The surface covered by this nanobody is a patch of helices, with acidic and basic side chains scattered among hydrophobic ones. It belongs to a lysozyme inhibitor LprI-like N-terminal domain-containing protein from Pseudomonadaceae.

The target sequence, possibly one domain of the protein: MKHPLLTIALMTAIAPFAVARNDSPAYSQCMQTAQSTLDMNNCNGAEIERQDARLNSAYKKAIAALEPAQQTQLRDAQRLWIKYRDANCKLYFSLTGGTIDQLNGAGCVLDMTKARADELLKLSEPA

The starting nanobody, 125 residues long: EVQLVESGGGVVQPGRSLRLSCAASGFLFQFYAMHWVRQAPGKGLEWIGNIRFRGKTNYNPSLKSLVTISRDDSTNTLYLQMNSLRAEDTAIYYCARDIFINSDEDYDLEGLDSWGKGTLVTVSS

Predicted complex (target, then binder):
Amino acid sequence: MKHPLLTIALMTAIAPFAVARNDSPAYSQCMQTAQSTLDMNNCNGAEIERQDARLNSAYKKAIAALEPAQQTQLRDAQRLWIKYRDANCKLYFSLTGGTIDQLNGAGCVLDMTKARADELLKLSEPA
Amino acid sequence: EVQLVESGGGVVQPGRSLRLSCAASGFLFQFYAMHWVRQAPGKGLEWIGNIRFRGKTNYNPSLKSLVTISRDDSTNTLYLQMNSLRAEDTAIYYCARDIFINSDEDYDLEGLDSWGKGTLVTVSS
């Protein structure tokens, strides 16, 4: 009996973990036990809360380090970013008309929130 | 365009209850923390509380026993339930949108980027 077919099957089972772009251990553990789009969307919701907290902390730190004119610039940029995130993710909430749209739309919000938090932390770093 | 429209205000007797509504449109309502703020005649703005993404609430400690905030994301509607109303509850009541998804306890009224026009509540015998 040859083992190469079992090895190929195990390699294909590993491929789903390539979507761990958000990387938190809590998110990865949640997704490992998820069995439905509802379960996955609850995982996304919990991670959105975590990444939003990280974004808010980074924003507050950046604001506190800035002079008043630069504080105004960052506030304006953040308001524009929120409008852009809404417009960008709104497409996914209606793309197919099916329940997957809620998952993909929440995923869009998650990814953009994580990326924005990273950008704001870099703003606080030395050049 | 972001729109917030409050309703349910009016004249009410002391001791009674009142429920205010805020109809929201033009944004992904479910992902925003939503706030209630009031302004009594001749006074400054007073924060009442908020409700965040996934329904978590935080209240002004002085009002916590008198108010309940809720949301219905399927109808994009924010609610304020007020109980045991008193003359000092006479105010214009505003709903407002926070610029952050999961606003923390240290809110900043300058972070409320969109406001409704308000609804007047008059508590009078």

All structures and outcomes here are model predictions, and experiments might disagree. Residues are numbered sequentially along each chain, not by an antibody scheme. Each round edits the parent, the best design so far, within its binding loops, CDR1 to CDR3.

Does changing serine 103 to proline and glutamate 110 to aspartate favour binding or disfavour it? In the binder's CDR3, Ser103 grazes target Asp52 and Asn56, while Glu110 grazes target Arg75 and Arg79. The pair favours predicted binding, and both edits carry forward. Pro103 still brushes target Asn56, Asp110 makes no lasting contact, and binder Arg54 and Asn102 lose some contacts. That does not explain the gain, though proline may stiffen the loop.

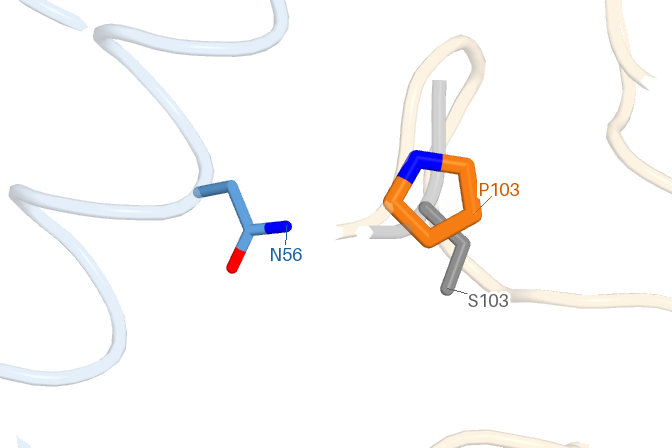
Serine 103 to proline beside target Asn56, with the old side chain gray, the new one orange and target residues blue. In every panel, a dashed line is a polar contact in that particular model; a bond that most other predictions lack is treated as absent in the text.

Suppose we change isoleucine 99 to valine, where the binder rests against target Ile82. Would it become a poorer binder? Yes, it is predicted to be poorer, and the parent stays. Val99 only skims Ile82, and neighbouring binder Phe100 loses target Leu55. Valine is probably too short to fill this space.

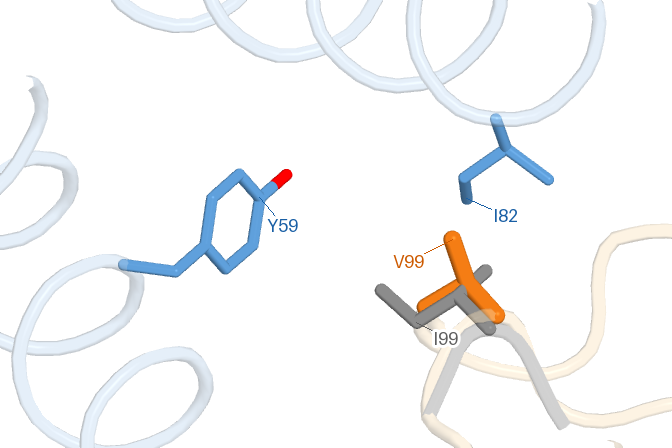
Isoleucine 99 to valine, with target Tyr59 and Ile82.

Binder Arg54 lies against target Gly45 and forms a salt bridge with Glu49. Binder Ile101 meets target Ile48 and Asp52, with a backbone hydrogen bond to the latter. True or false: arginine 54 to leucine plus isoleucine 101 to arginine would favour binding? False; predicted binding is far worse. Leu54 touches target Ala46, and the backbone bond from position 101 moves to target Asn56. Losing the salt bridge or displacing CDR3 could each be responsible.

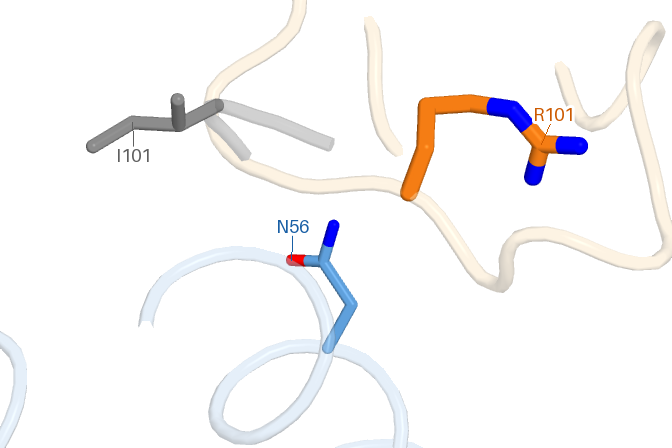
Isoleucine 101 to arginine near target Asn56, with the old binder laid onto the new pose.

Binder Pro103 brushes target Asn56, and binder Asp104 forms a salt bridge with target Lys60. Is it true that proline 103 to serine with aspartate 104 to tryptophan would impair recognition? True, modelled recognition is impaired. Ser103 has no stable contact, and Trp104 hardly reaches target Ala53. The cost may come from the lost charge pair, a looser loop, or both.

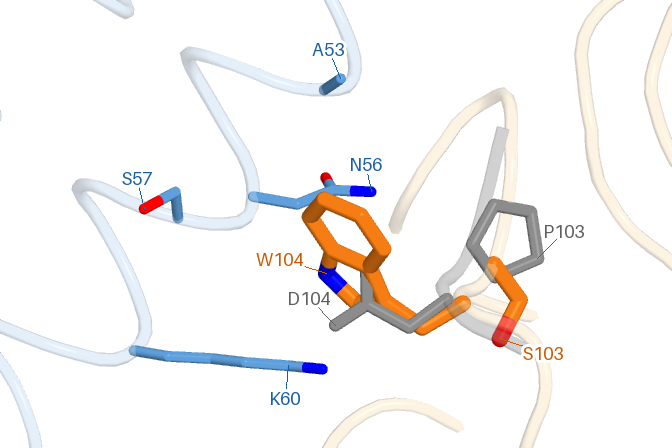
Aspartate 104 to tryptophan and proline 103 to serine, with target Ala53, Asn56, Ser57 and Lys60.

In which direction do phenylalanine 53 to proline and aspartate 104 to leucine push binding? The parent's Phe53 covers target Gly45, Ile48 and Glu49, while its Asp104 pairs with target Lys60. Sharply downward, the model predicts. Pro53 only grazes Glu49, and Leu104 settles against target Asn56 and Ser57, apparently a poor trade for an aromatic ring and a salt bridge.

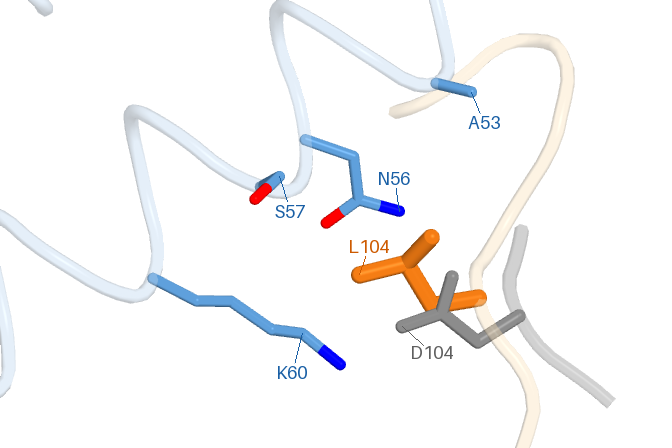
Aspartate 104 to leucine, with target Ala53, Asn56, Ser57 and Lys60.

Does isoleucine 101 to valine, at the binder's contact with target Ile48 and Asp52, favour binding or disfavour it? It strongly disfavours predicted binding. Val101 still touches Asp52 but loses both Ile48 and the backbone hydrogen bond. This lone edit removes just one carbon, suggesting that isoleucine's reach to Ile48 helps seat the loop.

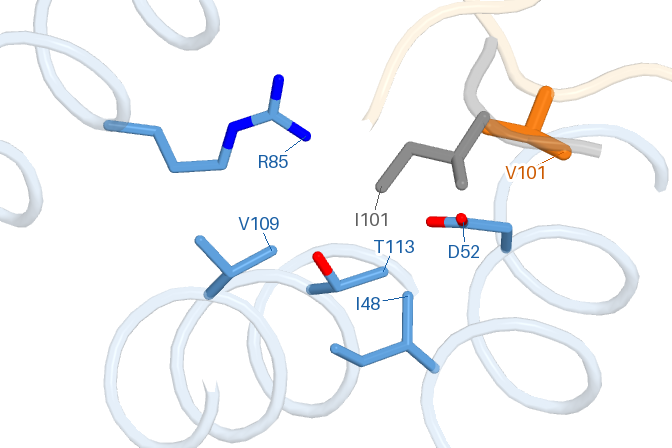
Isoleucine 101 to valine, with target Ile48, Asp52, Arg85, Val109 and Thr113.

Binder Phe53 and Ile101 both lean on target Ile48. Suppose we change phenylalanine 53 to leucine and isoleucine 101 to leucine: would the binder be poorer? Yes, far poorer in the prediction. Both leucines meet target Asp52 and neither holds Ile48. Leu101 shifts its backbone bond to target Asn56, and binder Phe100 loses target Leu55. Shape seems to matter here, since both replacements are still hydrophobic.

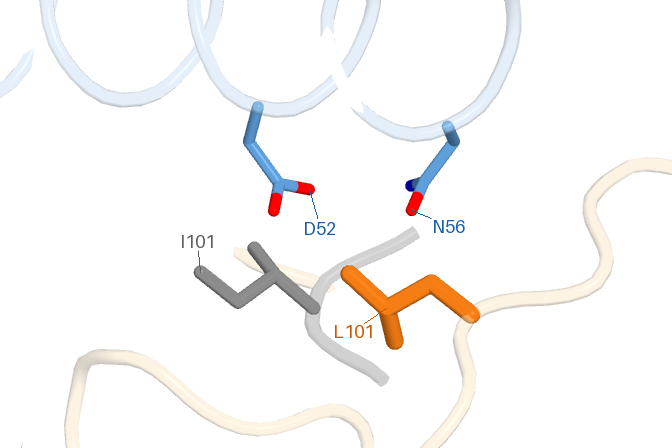
Isoleucine 101 to leucine near target Asp52 and Asn56, with the old binder laid onto the new pose.

Binder Asn102 hydrogen bonds to the backbone of target Glu49 and uses its own backbone to bond with target Asp52. True or false: asparagine 102 to histidine would favour binding? False; computed binding falls steeply. His102 lies against target Asp52 and Ala53 and makes backbone bonds to Asp52 and Asn56, but the Glu49 bond is gone. The ring probably cannot reproduce the small amide's geometry.

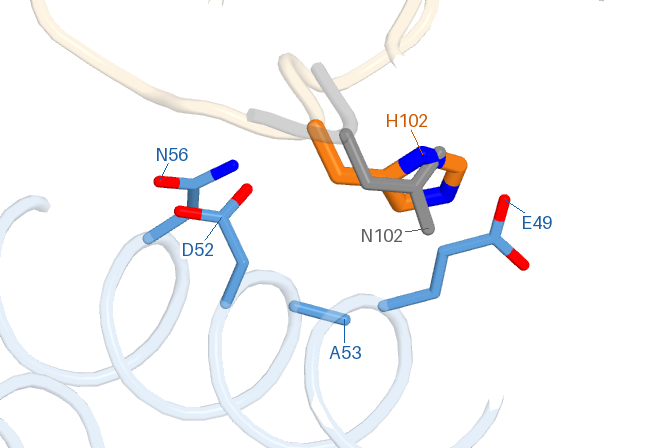
Asparagine 102 to histidine, with target Glu49, Asp52, Ala53 and Asn56.

The parent's Phe100 spans target Asp52, Leu55, Asn56 and Tyr59, while its Ile101 holds target Ile48 and Asp52. Is it true that phenylalanine 100 to methionine with isoleucine 101 to valine would impair recognition? True, and severely so in the model. Met100 keeps only Tyr59, and Val101 merely skims Asp52 and Asn56. The valine was already very costly alone, so methionine's share is unclear.

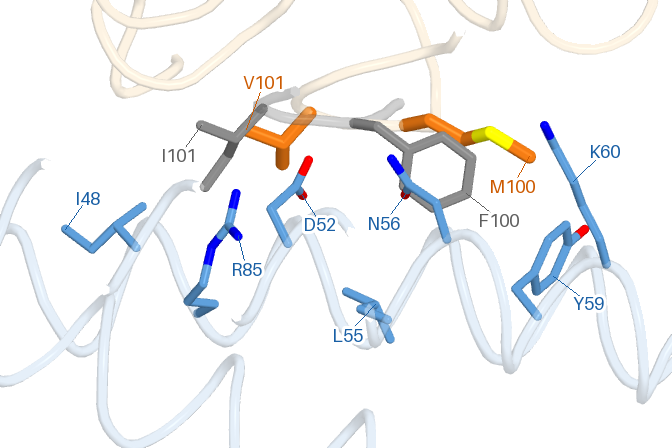
Phenylalanine 100 to methionine and isoleucine 101 to valine, with target Ile48, Asp52, Leu55, Asn56 and Tyr59.

In which direction does isoleucine 99 to methionine, at the binder's contact with target Ile82, push binding? Upward, the model predicts, and the edit joins the parent. Met99 keeps Ile82 and also reaches target Tyr59. A longer, flexible side chain appears to bridge these two hydrophobic residues, which fits the earlier loss with the shorter valine.

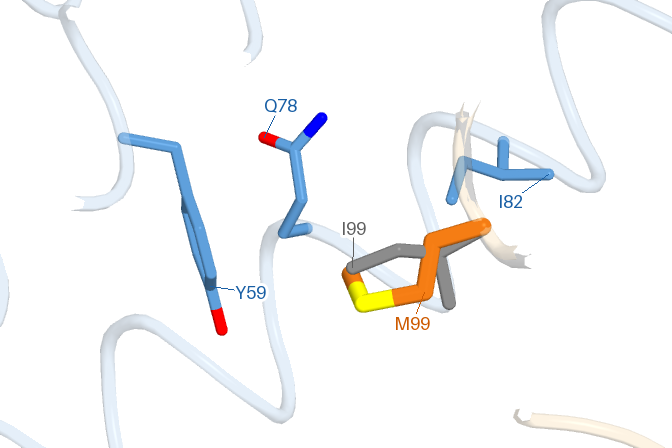
Isoleucine 99 to methionine, with target Tyr59, Gln78 and Ile82.

Does leucine 28 to lysine with phenylalanine 100 to valine favour binding or disfavour it? Binder Leu28, in CDR1, rests on target Asp86, Lys90 and Phe93, and binder Phe100 lies along the target helix from Asp52 to Tyr59. The pair heavily disfavours predicted binding. The model cannot place this binder reliably, so there are no new contacts to read. A positive charge beside target Lys90 and the loss of a broad ring are both plausible causes.

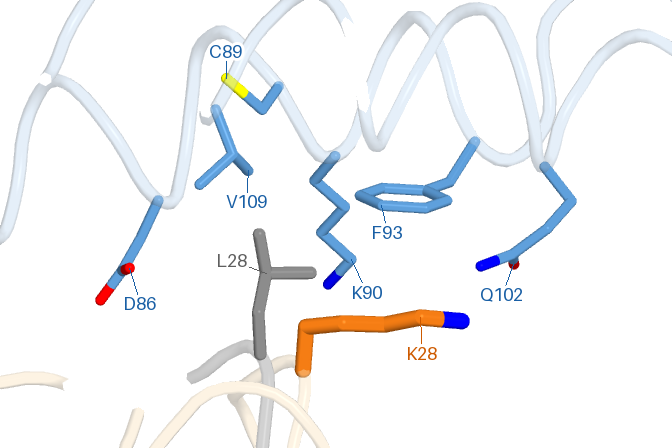
Leucine 28 to lysine, with target Asp86, Cys89, Lys90 and Phe93.

Binder Arg54 lies along target Gly45 and Ala46 and pairs with Glu49, while binder Asp113 brushes target Arg79 and Ile82. Suppose we change arginine 54 to serine and aspartate 113 to serine: would the binder be poorer? Yes, it is expected to be much poorer. Ser54 makes a backbone bond to Glu49 but no salt bridge, binder Phe53 loses target Ile48, and Ser113 just grazes Arg79. The missing arginine is the likelier cause, though it is not tested alone.

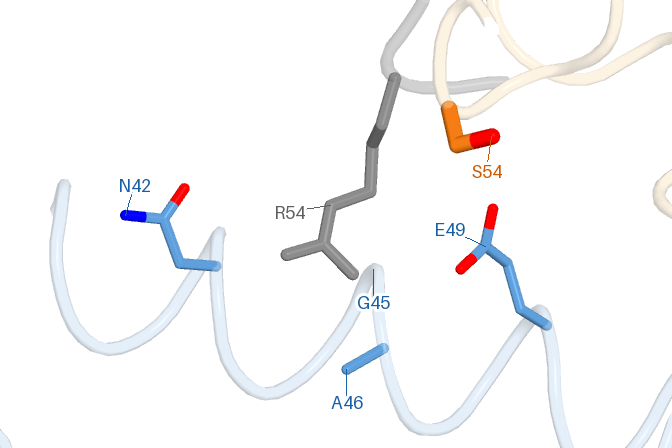
Arginine 54 to serine, with target Asn42, Gly45, Ala46 and Glu49.

The parent's Leu28 touches target Asp86, Lys90 and Phe93, and its Ile101 touches target Ile48 and Asp52. True or false: leucine 28 to phenylalanine plus isoleucine 101 to leucine would favour binding? False; modelled binding is far worse. Phe28 keeps Lys90 and Phe93 but loses Asp86. Leu101 retains the backbone bond to Asp52 and meets target Arg85, yet misses Ile48. Every replacement at 101 has lost that contact, which may again contribute.

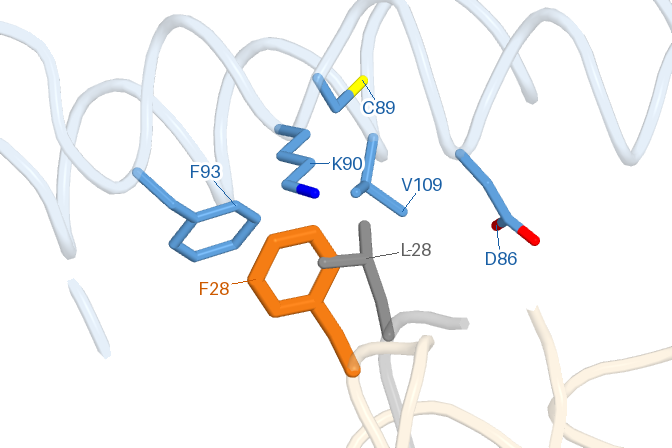
Leucine 28 to phenylalanine, with target Asp86, Cys89, Lys90 and Phe93.

Binder Gln30 skims target Phe93 and Gln102, and binder Gly111 has no lasting contact. Is it true that glutamine 30 to arginine with glycine 111 to leucine would impair recognition? Not true; predicted recognition improves, and both edits are kept. Arg30 skims the same residues, and Leu111 brushes target Tyr59 and Lys60. Binder Met99 gains target Gln78, while binder Phe31 loses target Ile48 and Ala106. These mixed shifts do not clearly explain the gain or single out either edit.

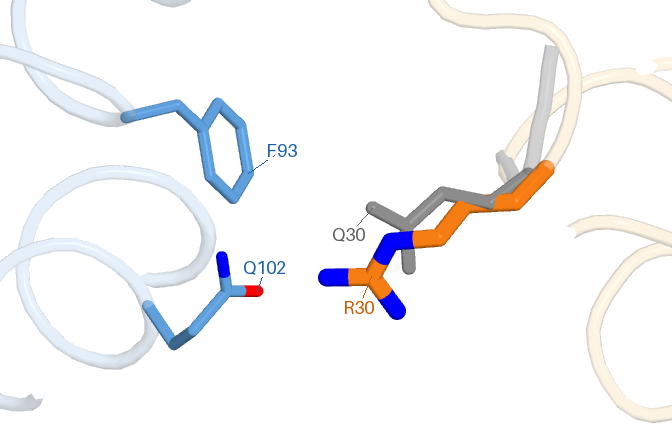
Glutamine 30 to arginine, with target Phe93 and Gln102.

In which direction does proline 103 to serine, where the binder lightly touches target Asn56, push binding on its own? Downward in the prediction, so proline stays. Ser103 makes no stable contact, binder Asn102 loses its bond to the backbone of target Glu49, and binder Arg54 sits less snugly against Glu49. New contacts from binder Leu28 and Leu111 apparently do not compensate. Proline probably helps by holding CDR3 in shape.

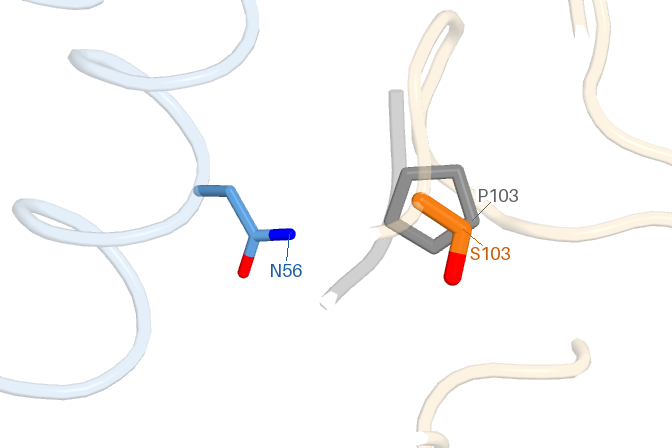
Proline 103 to serine beside target Asn56.

The best design overall carries glutamine 30 to arginine, isoleucine 99 to methionine, serine 103 to proline, glutamate 110 to aspartate and glycine 111 to leucine. It is predicted to bind far better than the start, with a confidently modelled interface.

Its sequence: EVQLVESGGGVVQPGRSLRLSCAASGFLFRFYAMHWVRQAPGKGLEWIGNIRFRGKTNYNPSLKSLVTISRDDSTNTLYLQMNSLRAEDTAIYYCARDMFINPDEDYDLDLLDSWGKGTLVTVSS

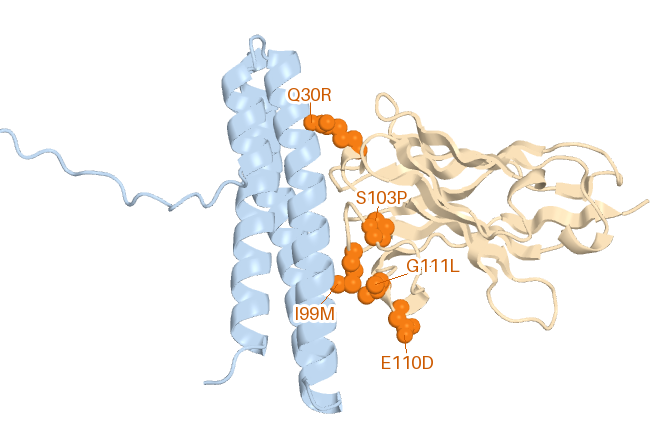
The final complex, with the target pale blue, the binder pale orange and side chains that differ from the start as orange spheres.

The predictions favour a binder whose CDR3 fits closely along the target helix from Ile48 to Lys60. Single edits give the clearest evidence: isoleucine at 101 to reach target Ile48, asparagine at 102 to bond with the backbone of target Glu49, a long methionine at 99 between target Tyr59 and Ile82, and a rigid proline at 103.

Paired edits suggest, less directly, keeping the binder's aromatic Phe53 and Phe100, its hydrophobic Leu28, and the salt bridges from Arg54 to target Glu49 and from Asp104 to target Lys60. Binder Phe31 and Tyr32, never edited, add contacts around target Phe93 and Asp86. The predictions argue against shortening the hydrophobic side chains, giving up those charge pairs, or treating valine and leucine as safe substitutes for isoleucine.